# A minibinder on the strand edge of a glutamine N5-methyltransferase

The surface this binder covers on glutamine N5-methyltransferase from Bifidobacterium is the edge of a beta strand, flanked by hydrophobic patches and several charged side chains. The binder, 63 residues long, lays its first strand along that edge and its first helix beside it.

Target sequence: MAEIMTIKLGGRTNFVEEIPYGGGAKRSQYGWEEGMTEDQCWEAAQGWWRLEPGRAIRAKLALVLNNDSEVVAIGRIEGVVKGEDRLWLLGKQDATGYEQWLHKHVNRNRSQNPIAYFDEKRFVKPEDVTAETADIIIDDAKN

Starting binder sequence: MSKEFFDRLMKIVSKLAKKGIEVMIFYNKEKSSFKVVVIKDGKKNKKYFDDPDELLKYLESLL

The two are predicted to dock like this:
């Protein structure tokens, strides 16, 4: 079963902080704001998350969502680096084959957790996306 | 981990991914050590390193 990870970014914050997995690696900002490139959105989404490493690395795609749940980048997870508690996703921004999902919405339910996984089968296939398609996730729950 | 280590790691991992090899790295802060799990064809291989340069050499050897 293939799963798609979604990563919802909060508002943009410009801080220098050490990455929890150790070393001196730092980033100067995280979160989303209008005008960010897809590469910047992916970089903002790479960490720091409390995730199970095996599940994360098995995800087919990672969809980066802004605060309105709009897809602002699509990433491919190639590995992970985990510190004591949180991990950083190793990978690349790469929307190949899924460009039609960019700027569409993923209507995630209520969760406070920025990370959610969904069965791939719940998504509208890229070739089935039209100008009228606003939300690319089909069904959240049964009646 | 330094910025230089992270940059080198990302390059190697990307090349490994093209060969169907996935990498999980677990850093133990108290021991200053790394557990590296390499996954290929559903099989896991686990190795431990104290020296980040030895970790990178190991991953490069898989290319």
């Amino acid at each position: 079963m293939a799963e798609i990870m979604t990563i919802k970014l909060g508002g943009r914050t410009n801080f220098v902080e050490e990455i929890p997995y150790g070393g001196g690696a730092k980033r100067s900002q995280y979160g989303w704001e209008e005008g960010m490139t897809e590469d910047q959105c992916w970089e903002a989404a790479q960490g720091w998350w409390r995730l199970e490493p095996g599940r994360a690395i098995r995800a087919k795609l990672a969809l980066v969502l802004n605060n309105d749940s709009e897809v602002v980048a699509i990433g491919r997870i190639e590995g992970v680096v985990k510190g004591e508690d949180r991990l950083w996703l190793l990978g690349k921004q790469d929307a190949t084959g899924y460009e039609q999902w960019l700027h569409k919405h993923v209507n995630r339910n209520r969760s406070q957790n920025p990370i959610a996984y969904f069965d791939e089968k719940r998504f509208v296939k890229p070739e089935d996306v039209t100008a009228e398609t606003a939300d690319i996730i089909i069904d959240d729950a049964k009646n | 981990m330094s910025k230089e280590f992270f940059d080198r790691l990302m390059k190697i991992v990307s090349k490994l991914a093209k060969k169907g090899i996935e990498v999980m790295i677990f850093y133990n802060k108290e021991k200053s050590s790394f557990k590296v799990v390499v996954i290929k064809d559903g099989k896991k291989n686990k190795k431990y390193f104290d020296d980040p340069d030895e970790l990178l050499k190991y991953l490069e050897s898989l290319l």

At the start, binder Val23, Ile25 and Tyr27 form backbone hydrogen bonds with target Val80 and Lys82. Binder Glu22, Met24 and Phe26 cover a helical patch at target Pro53 and Ile57, while the binder's helix meets target Tyr21, Glu78, Trp88 and Leu90.

All structures and effects described here come from a prediction model, and real binding may differ. Each mutant is made from, and compared with, the best design so far, called the working design.

## The helix and the paired strand

The first mutant changes binder serine 14 to histidine, at a helix position where serine only grazes target Glu78 and Lys92. Predicted affinity rises sharply, and this becomes the working design. His14 hydrogen-bonds to Glu78 and rests against both residues, probably spanning a gap that serine is too short to fill. Binder Phe6 also gains contact with target Val81, and binder Leu9 with target Leu90.

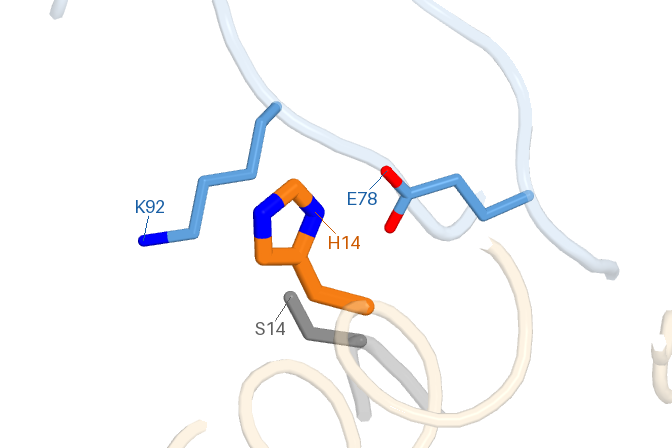
Serine 14 to histidine, with the old side chain gray, the new one orange, and target Glu78 and Lys92 blue. Each close-up shows one of several predicted models, with close polar atoms joined by dashes; some don't hold up in repeat predictions, and the text doesn't count them.

On the binder's strand, Tyr27 touches target Gly23 and bonds to the backbone of Lys82. Swapping tyrosine 27 to arginine comes out behind in the prediction. The backbone bond survives, but the Gly23 contact goes, as does that between binder Leu9 and target Leu90. A positive charge may be unwelcome so near Lys82.

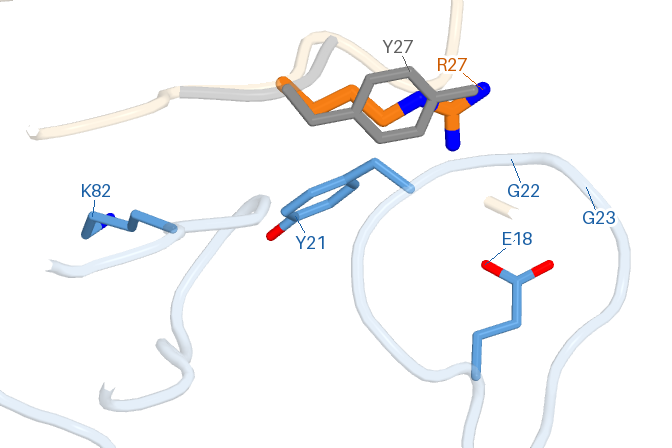
Tyrosine 27 to arginine, with target Tyr21, Gly23 and Lys82.

Changing histidine 14 to tyrosine replaces the binder ring that bonds to target Glu78 and leans on Lys92. Predicted affinity falls steeply. The model cannot place this binder reliably, so there are no new contacts to read; the larger ring may fit poorly beside Glu78.

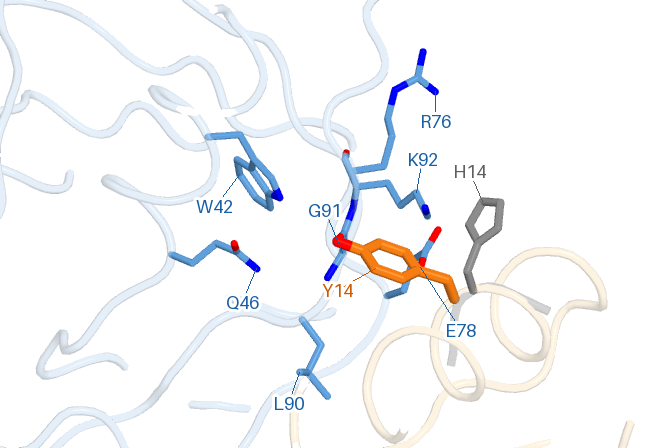
Histidine 14 to tyrosine, laid onto the earlier pose, with target Glu78, Leu90 and Lys92.

Earlier in the helix, binder Phe6 sits against target Tyr21, Val81 and Trp88. With phenylalanine 6 to methionine, the mutant comes out ahead in the prediction, and the swap is kept. Met6 retains Tyr21 and Trp88 but gives up Val81. The contacts alone do not explain the gain, though a flexible hydrophobic chain may settle more easily against the two rings.

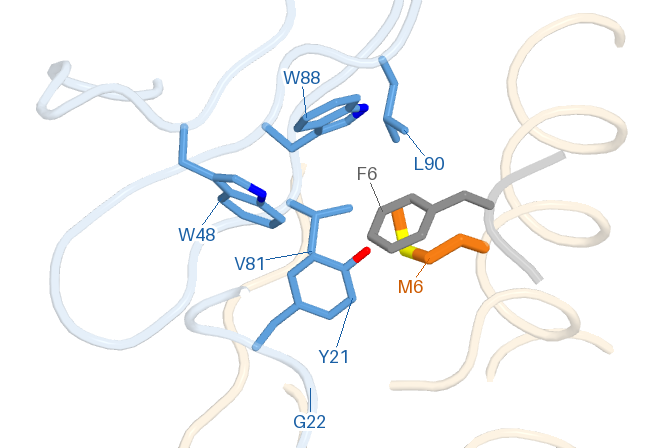
Phenylalanine 6 to methionine, among target Tyr21, Val81, Trp88 and Leu90.

Binder Ile25 lies mid-strand, bonded to the backbone of target Val80 and Lys82 and touching Val81. Trimming isoleucine 25 to valine makes predicted affinity fall. Valine keeps all these contacts, so the cause is unclear; one methyl group less may mean looser packing.

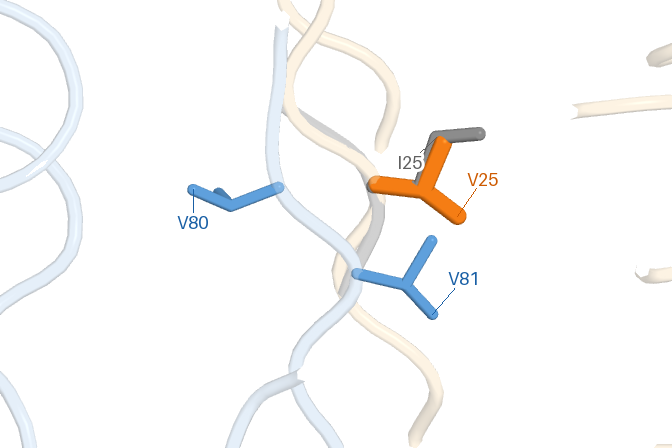
Isoleucine 25 to valine, beside target Val80 and Val81.

Isoleucine 25 to leucine preserves the size of the binder side chain facing target Val81 but moves its branch point. This mutant comes out far behind in the prediction. The binder shifts, position 25 keeps only its bond to Val80, and binder Leu9 leaves target Leu90. Branching at the beta carbon favors strand geometry, and losing it may weaken the pairing.

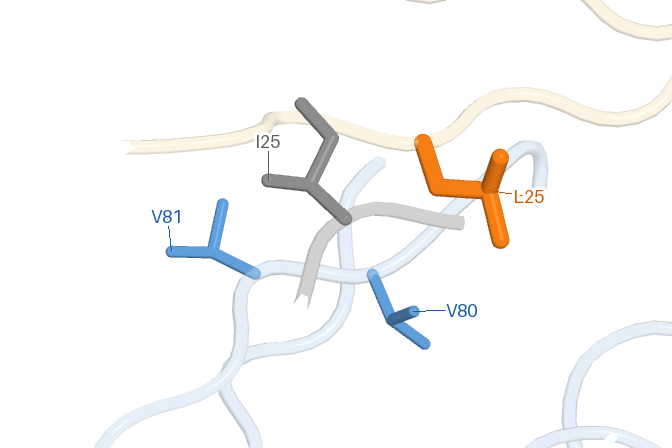
Isoleucine 25 to leucine, beside target Val80 and Val81.

## The aromatic patch and the strand edge

The binder's first residue lies in a loop, where it bonds to the backbone of target Tyr21 and contacts both Tyr21 and Val81. On changing methionine 1 to tyrosine, predicted affinity falls a long way. No dependable placement emerges, perhaps because a rigid ring cannot tuck in where methionine does.

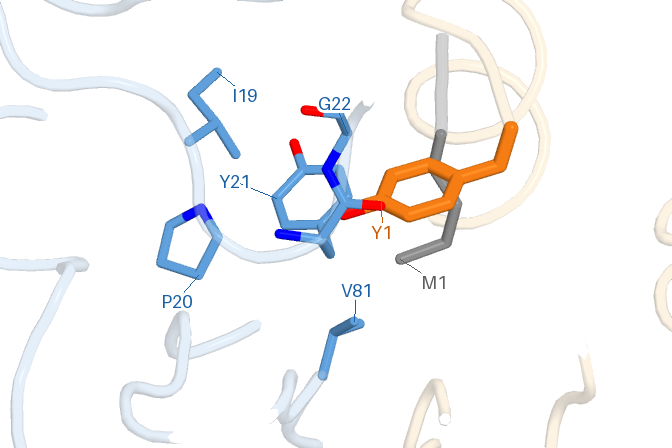
Methionine 1 to tyrosine, laid onto the earlier pose, with target Pro20, Tyr21 and Val81.

Methionine 6 to glutamate alters the binder residue lying against target Tyr21 and Trp88. The prediction puts this mutant far behind and leaves its position on the target uncertain. A likely cause is the cost of stripping water from a carboxylate to press it against aromatic rings.

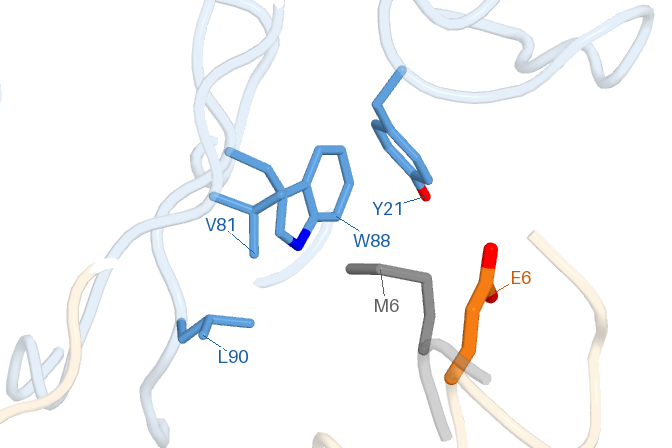
Methionine 6 to glutamate, laid onto the earlier pose, with target Tyr21, Val81, Trp88 and Leu90.

In the working design, binder Val23 pairs with the backbone of target Glu78 and Gly79's other neighbor, Val80. Predicted affinity falls sharply with valine 23 to tyrosine. The model finds no convincing arrangement, which suggests too little room for a large ring where the strands meet.

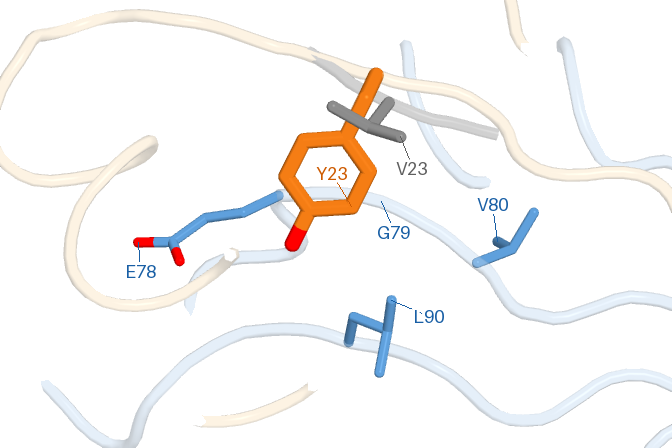
Valine 23 to tyrosine, with target Glu78, Gly79, Val80 and Leu90.

Back at the binder's tip, methionine 1 to glutamine puts a polar chain of similar length in place of the one touching target Tyr21 and Val81. It comes out behind in the prediction. Gln1 has no lasting contact, although binder Ser2 gains a hydrogen bond to the backbone of target Gly23. The amide probably prefers water to this nonpolar surface.

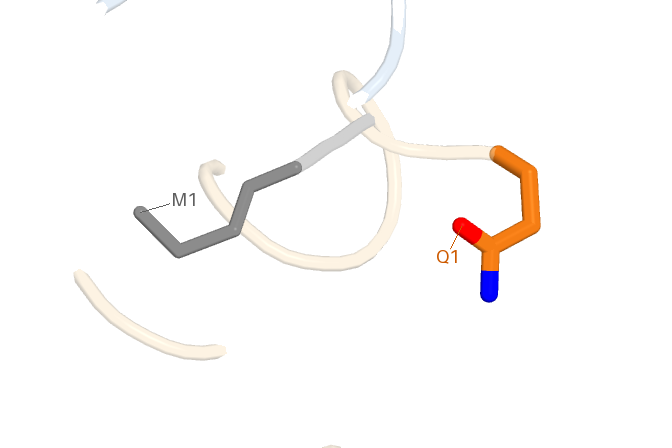
Methionine 1 to glutamine, with the old binder laid onto the new pose and no target residue near enough to draw.

## Along the target strand, from Glu78 to Lys82

Valine 13 to isoleucine adds a methyl group where the binder's helix meets target Glu78 and Leu90. The fall in predicted affinity is large. Ile13 still touches both, but binder Leu9 loses Leu90 and binder His14 no longer lies snugly against Glu78. The added bulk may prop the helix away from the target, at its neighbors' expense.

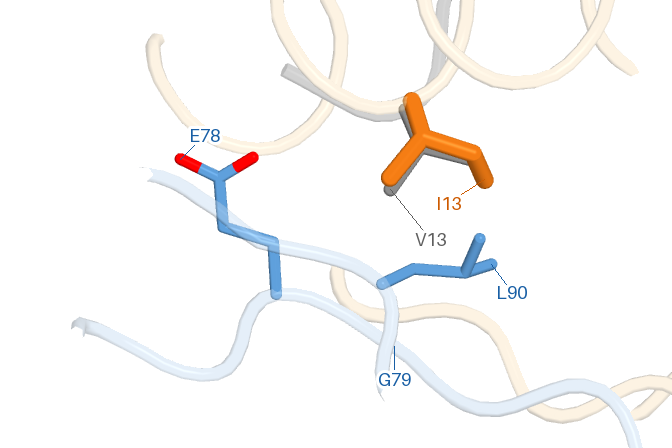
Valine 13 to isoleucine, with target Glu78, Gly79 and Leu90.

The next mutant combines isoleucine 25 to valine, tyrosine 27 to valine and serine 33 to threonine. Binder Ile25 bonds to target Val80 and Lys82 and touches Val81, binder Tyr27 bonds to Lys82, and Ser33, on the binder's second strand, has no regular target partner. Together they come out far behind in the prediction. The binder moves: Val25 keeps only Val80, Val27 pairs with target Glu78, and binder Phe26 leaves target Pro53. The strand seems to slip out of register, and Val25's milder loss alone does not reveal which swap drives this.

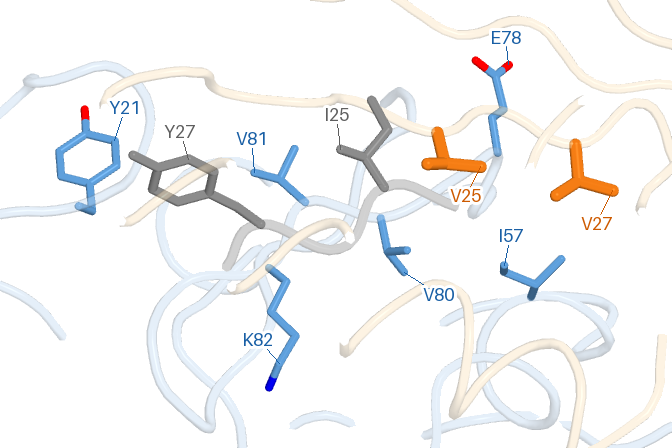
Isoleucine 25 to valine and tyrosine 27 to valine, with target Glu78, Val80, Val81 and Lys82.

## The flanks at Ile57 and Leu90

Early in the binder's first strand, Glu22 rests on target Ile57. With glutamate 22 to leucine, predicted affinity rises, and the swap joins the working design. Leu22 contacts both Ile57 and target Glu78. It plausibly gives Ile57 a better hydrophobic partner while removing a negative charge near Glu78.

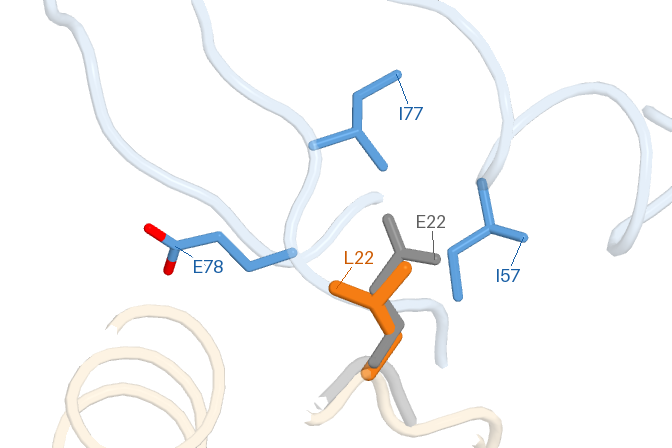
Glutamate 22 to leucine, with target Ile57, Ile77 and Glu78.

Leucine 9 to phenylalanine enlarges a binder helix residue that touches target Leu90. The mutant comes out behind in the prediction. Phe9 reaches target Val81 as well as Leu90, and binder Phe34 now meets target Tyr21. These added contacts leave the loss unexplained: touching more of the target need not mean fitting it better.

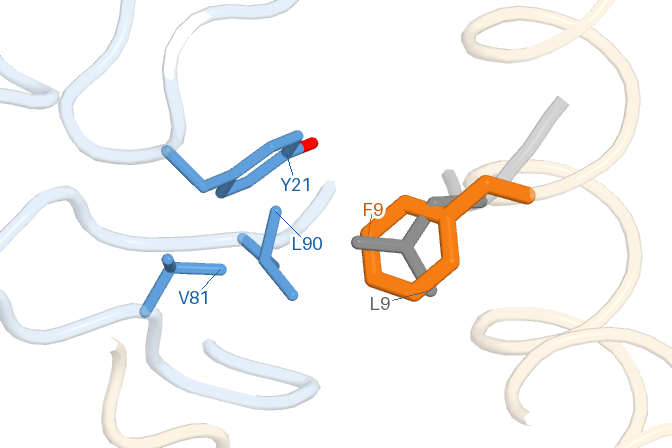
Leucine 9 to phenylalanine, with target Tyr21, Val81 and Leu90.

## The middle of the helix and the adjoining strand

Histidine 14 to tyrosine returns, now in a binder carrying Met6 and Leu22, where His14 still bonds to target Glu78 and touches Lys92. Predicted affinity falls heavily. This time the ring can be placed: it touches both residues but hydrogen-bonds to Lys92 instead of Glu78. The identity of the bonding partner appears to matter.

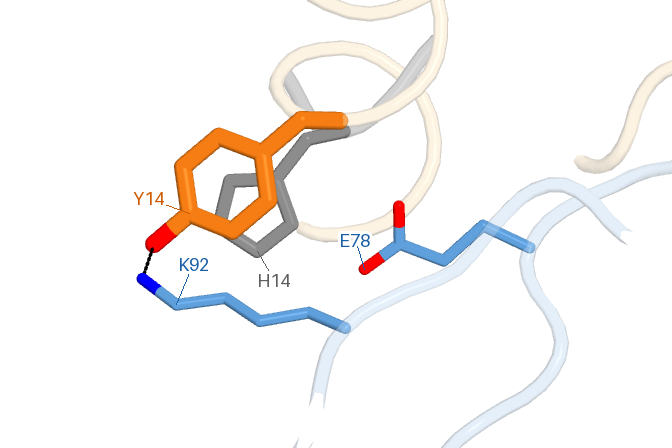
Histidine 14 to tyrosine, with target Glu78 and Lys92.

Histidine 14 to glutamine offers the same target pair, Glu78 and Lys92, a flexible amide in place of the ring. In the prediction, it comes out behind. Binder Gln14 touches Glu78 without the hydrogen bond and loses Lys92. Histidine's particular reach and shape probably supply what serine, tyrosine and glutamine do not.

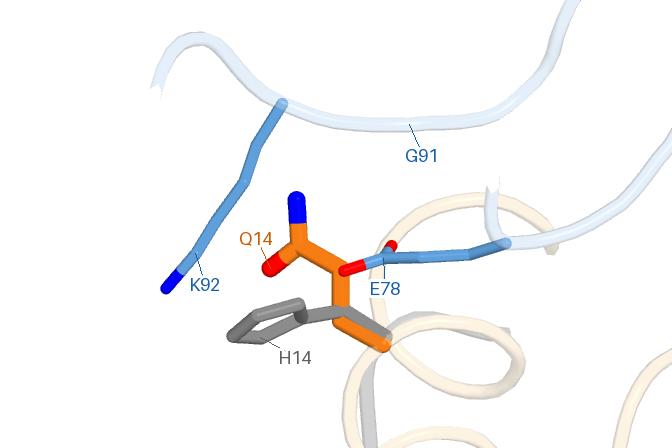
Histidine 14 to glutamine, with target Glu78, Gly91 and Lys92.

Another mutant joins methionine 10 to arginine with isoleucine 25 to valine and tyrosine 27 to valine. Binder Met10, in the helix, only brushes target Gln46, Leu90 and Gly91, while the two strand residues hold the backbone bonds to target Val80 and Lys82, with Ile25 against Val81. This combination comes out ahead in the prediction, and all three swaps are carried forward.

The valines preserve those strand contacts, Arg10 merely skims Leu90, and binder Met1 loses its packing against target Tyr21. Nothing here clearly accounts for the gain, and no single swap can be credited. The same valines accompany a large predicted loss in the Thr33 mutant, so their effect seems to depend on the surrounding sequence.

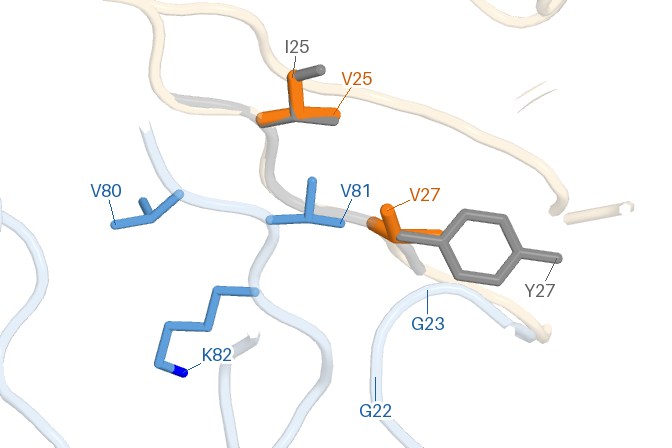
Isoleucine 25 to valine and tyrosine 27 to valine, with target Gly23, Val80, Val81 and Lys82.

Lysine 11 to aspartate reverses the charge of a binder helix residue with no persistent target contact. Predicted affinity stays about level, and the working design keeps its lysine. Asp11 also stays clear of the target, which probably explains the indifference, although binder Leu9 loses touch with target Leu90.

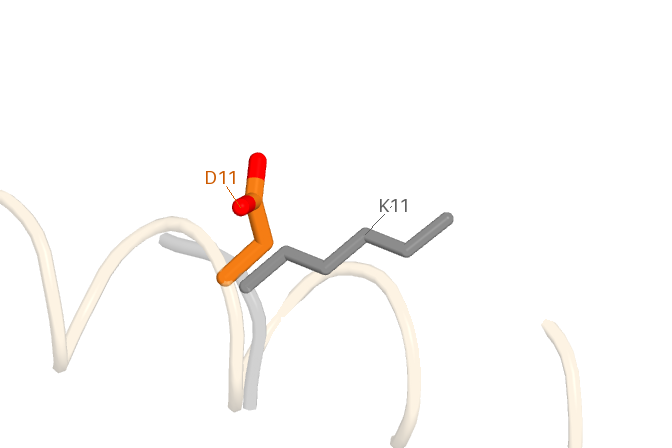
Lysine 11 to aspartate, with no target residue near enough to draw.

## The whole interface

The best design overall carries Met6, Arg10, His14, Leu22, Val25 and Val27. It comes out far ahead of the start in the prediction, and its interface is modelled with confidence.

Final binder sequence: MSKEFMDRLRKIVHKLAKKGILVMVFVNKEKSSFKVVVIKDGKKNKKYFDDPDELLKYLESLL

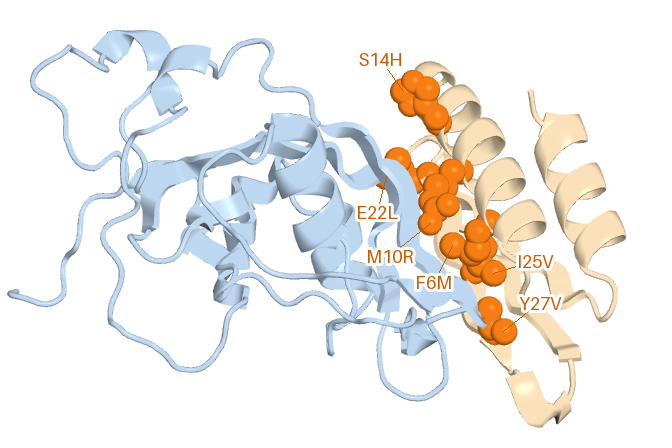
The final complex, with the target pale blue, the binder pale orange, and side chains that differ from the start as orange spheres.

The predictions favor a binder strand held in register, with positions 23, 25 and 27 bonded to the backbone of target Glu78, Val80 and Lys82. Beta-branched residues suit this strand, although valine at 25 loses on its own and the valines at 25 and 27 come out ahead only in combination, in a binder with Arg10 and Leu22. On the strand's other face, hydrophobic Leu22, Met24 and Phe26 cover target Pro53 and Ile57, joined at Ile57 by binder Ile39.

On the binder's helix, the predictions favor histidine at 14 to bond with target Glu78, a compact valine at 13, and leucine at 9 against target Leu90. Methionine is the preferred residue among those tried at 1 and 6, though in the final model Met1 rests on target Gly23 and Met6 is no longer a steady contact.

They disfavor extra bulk at binder positions 9, 13 and 23, tyrosine or glutamine at 1 and 14, glutamate at 6 and 22, arginine at 27, and swaps such as leucine at 25 that disturb the pairing of the strands.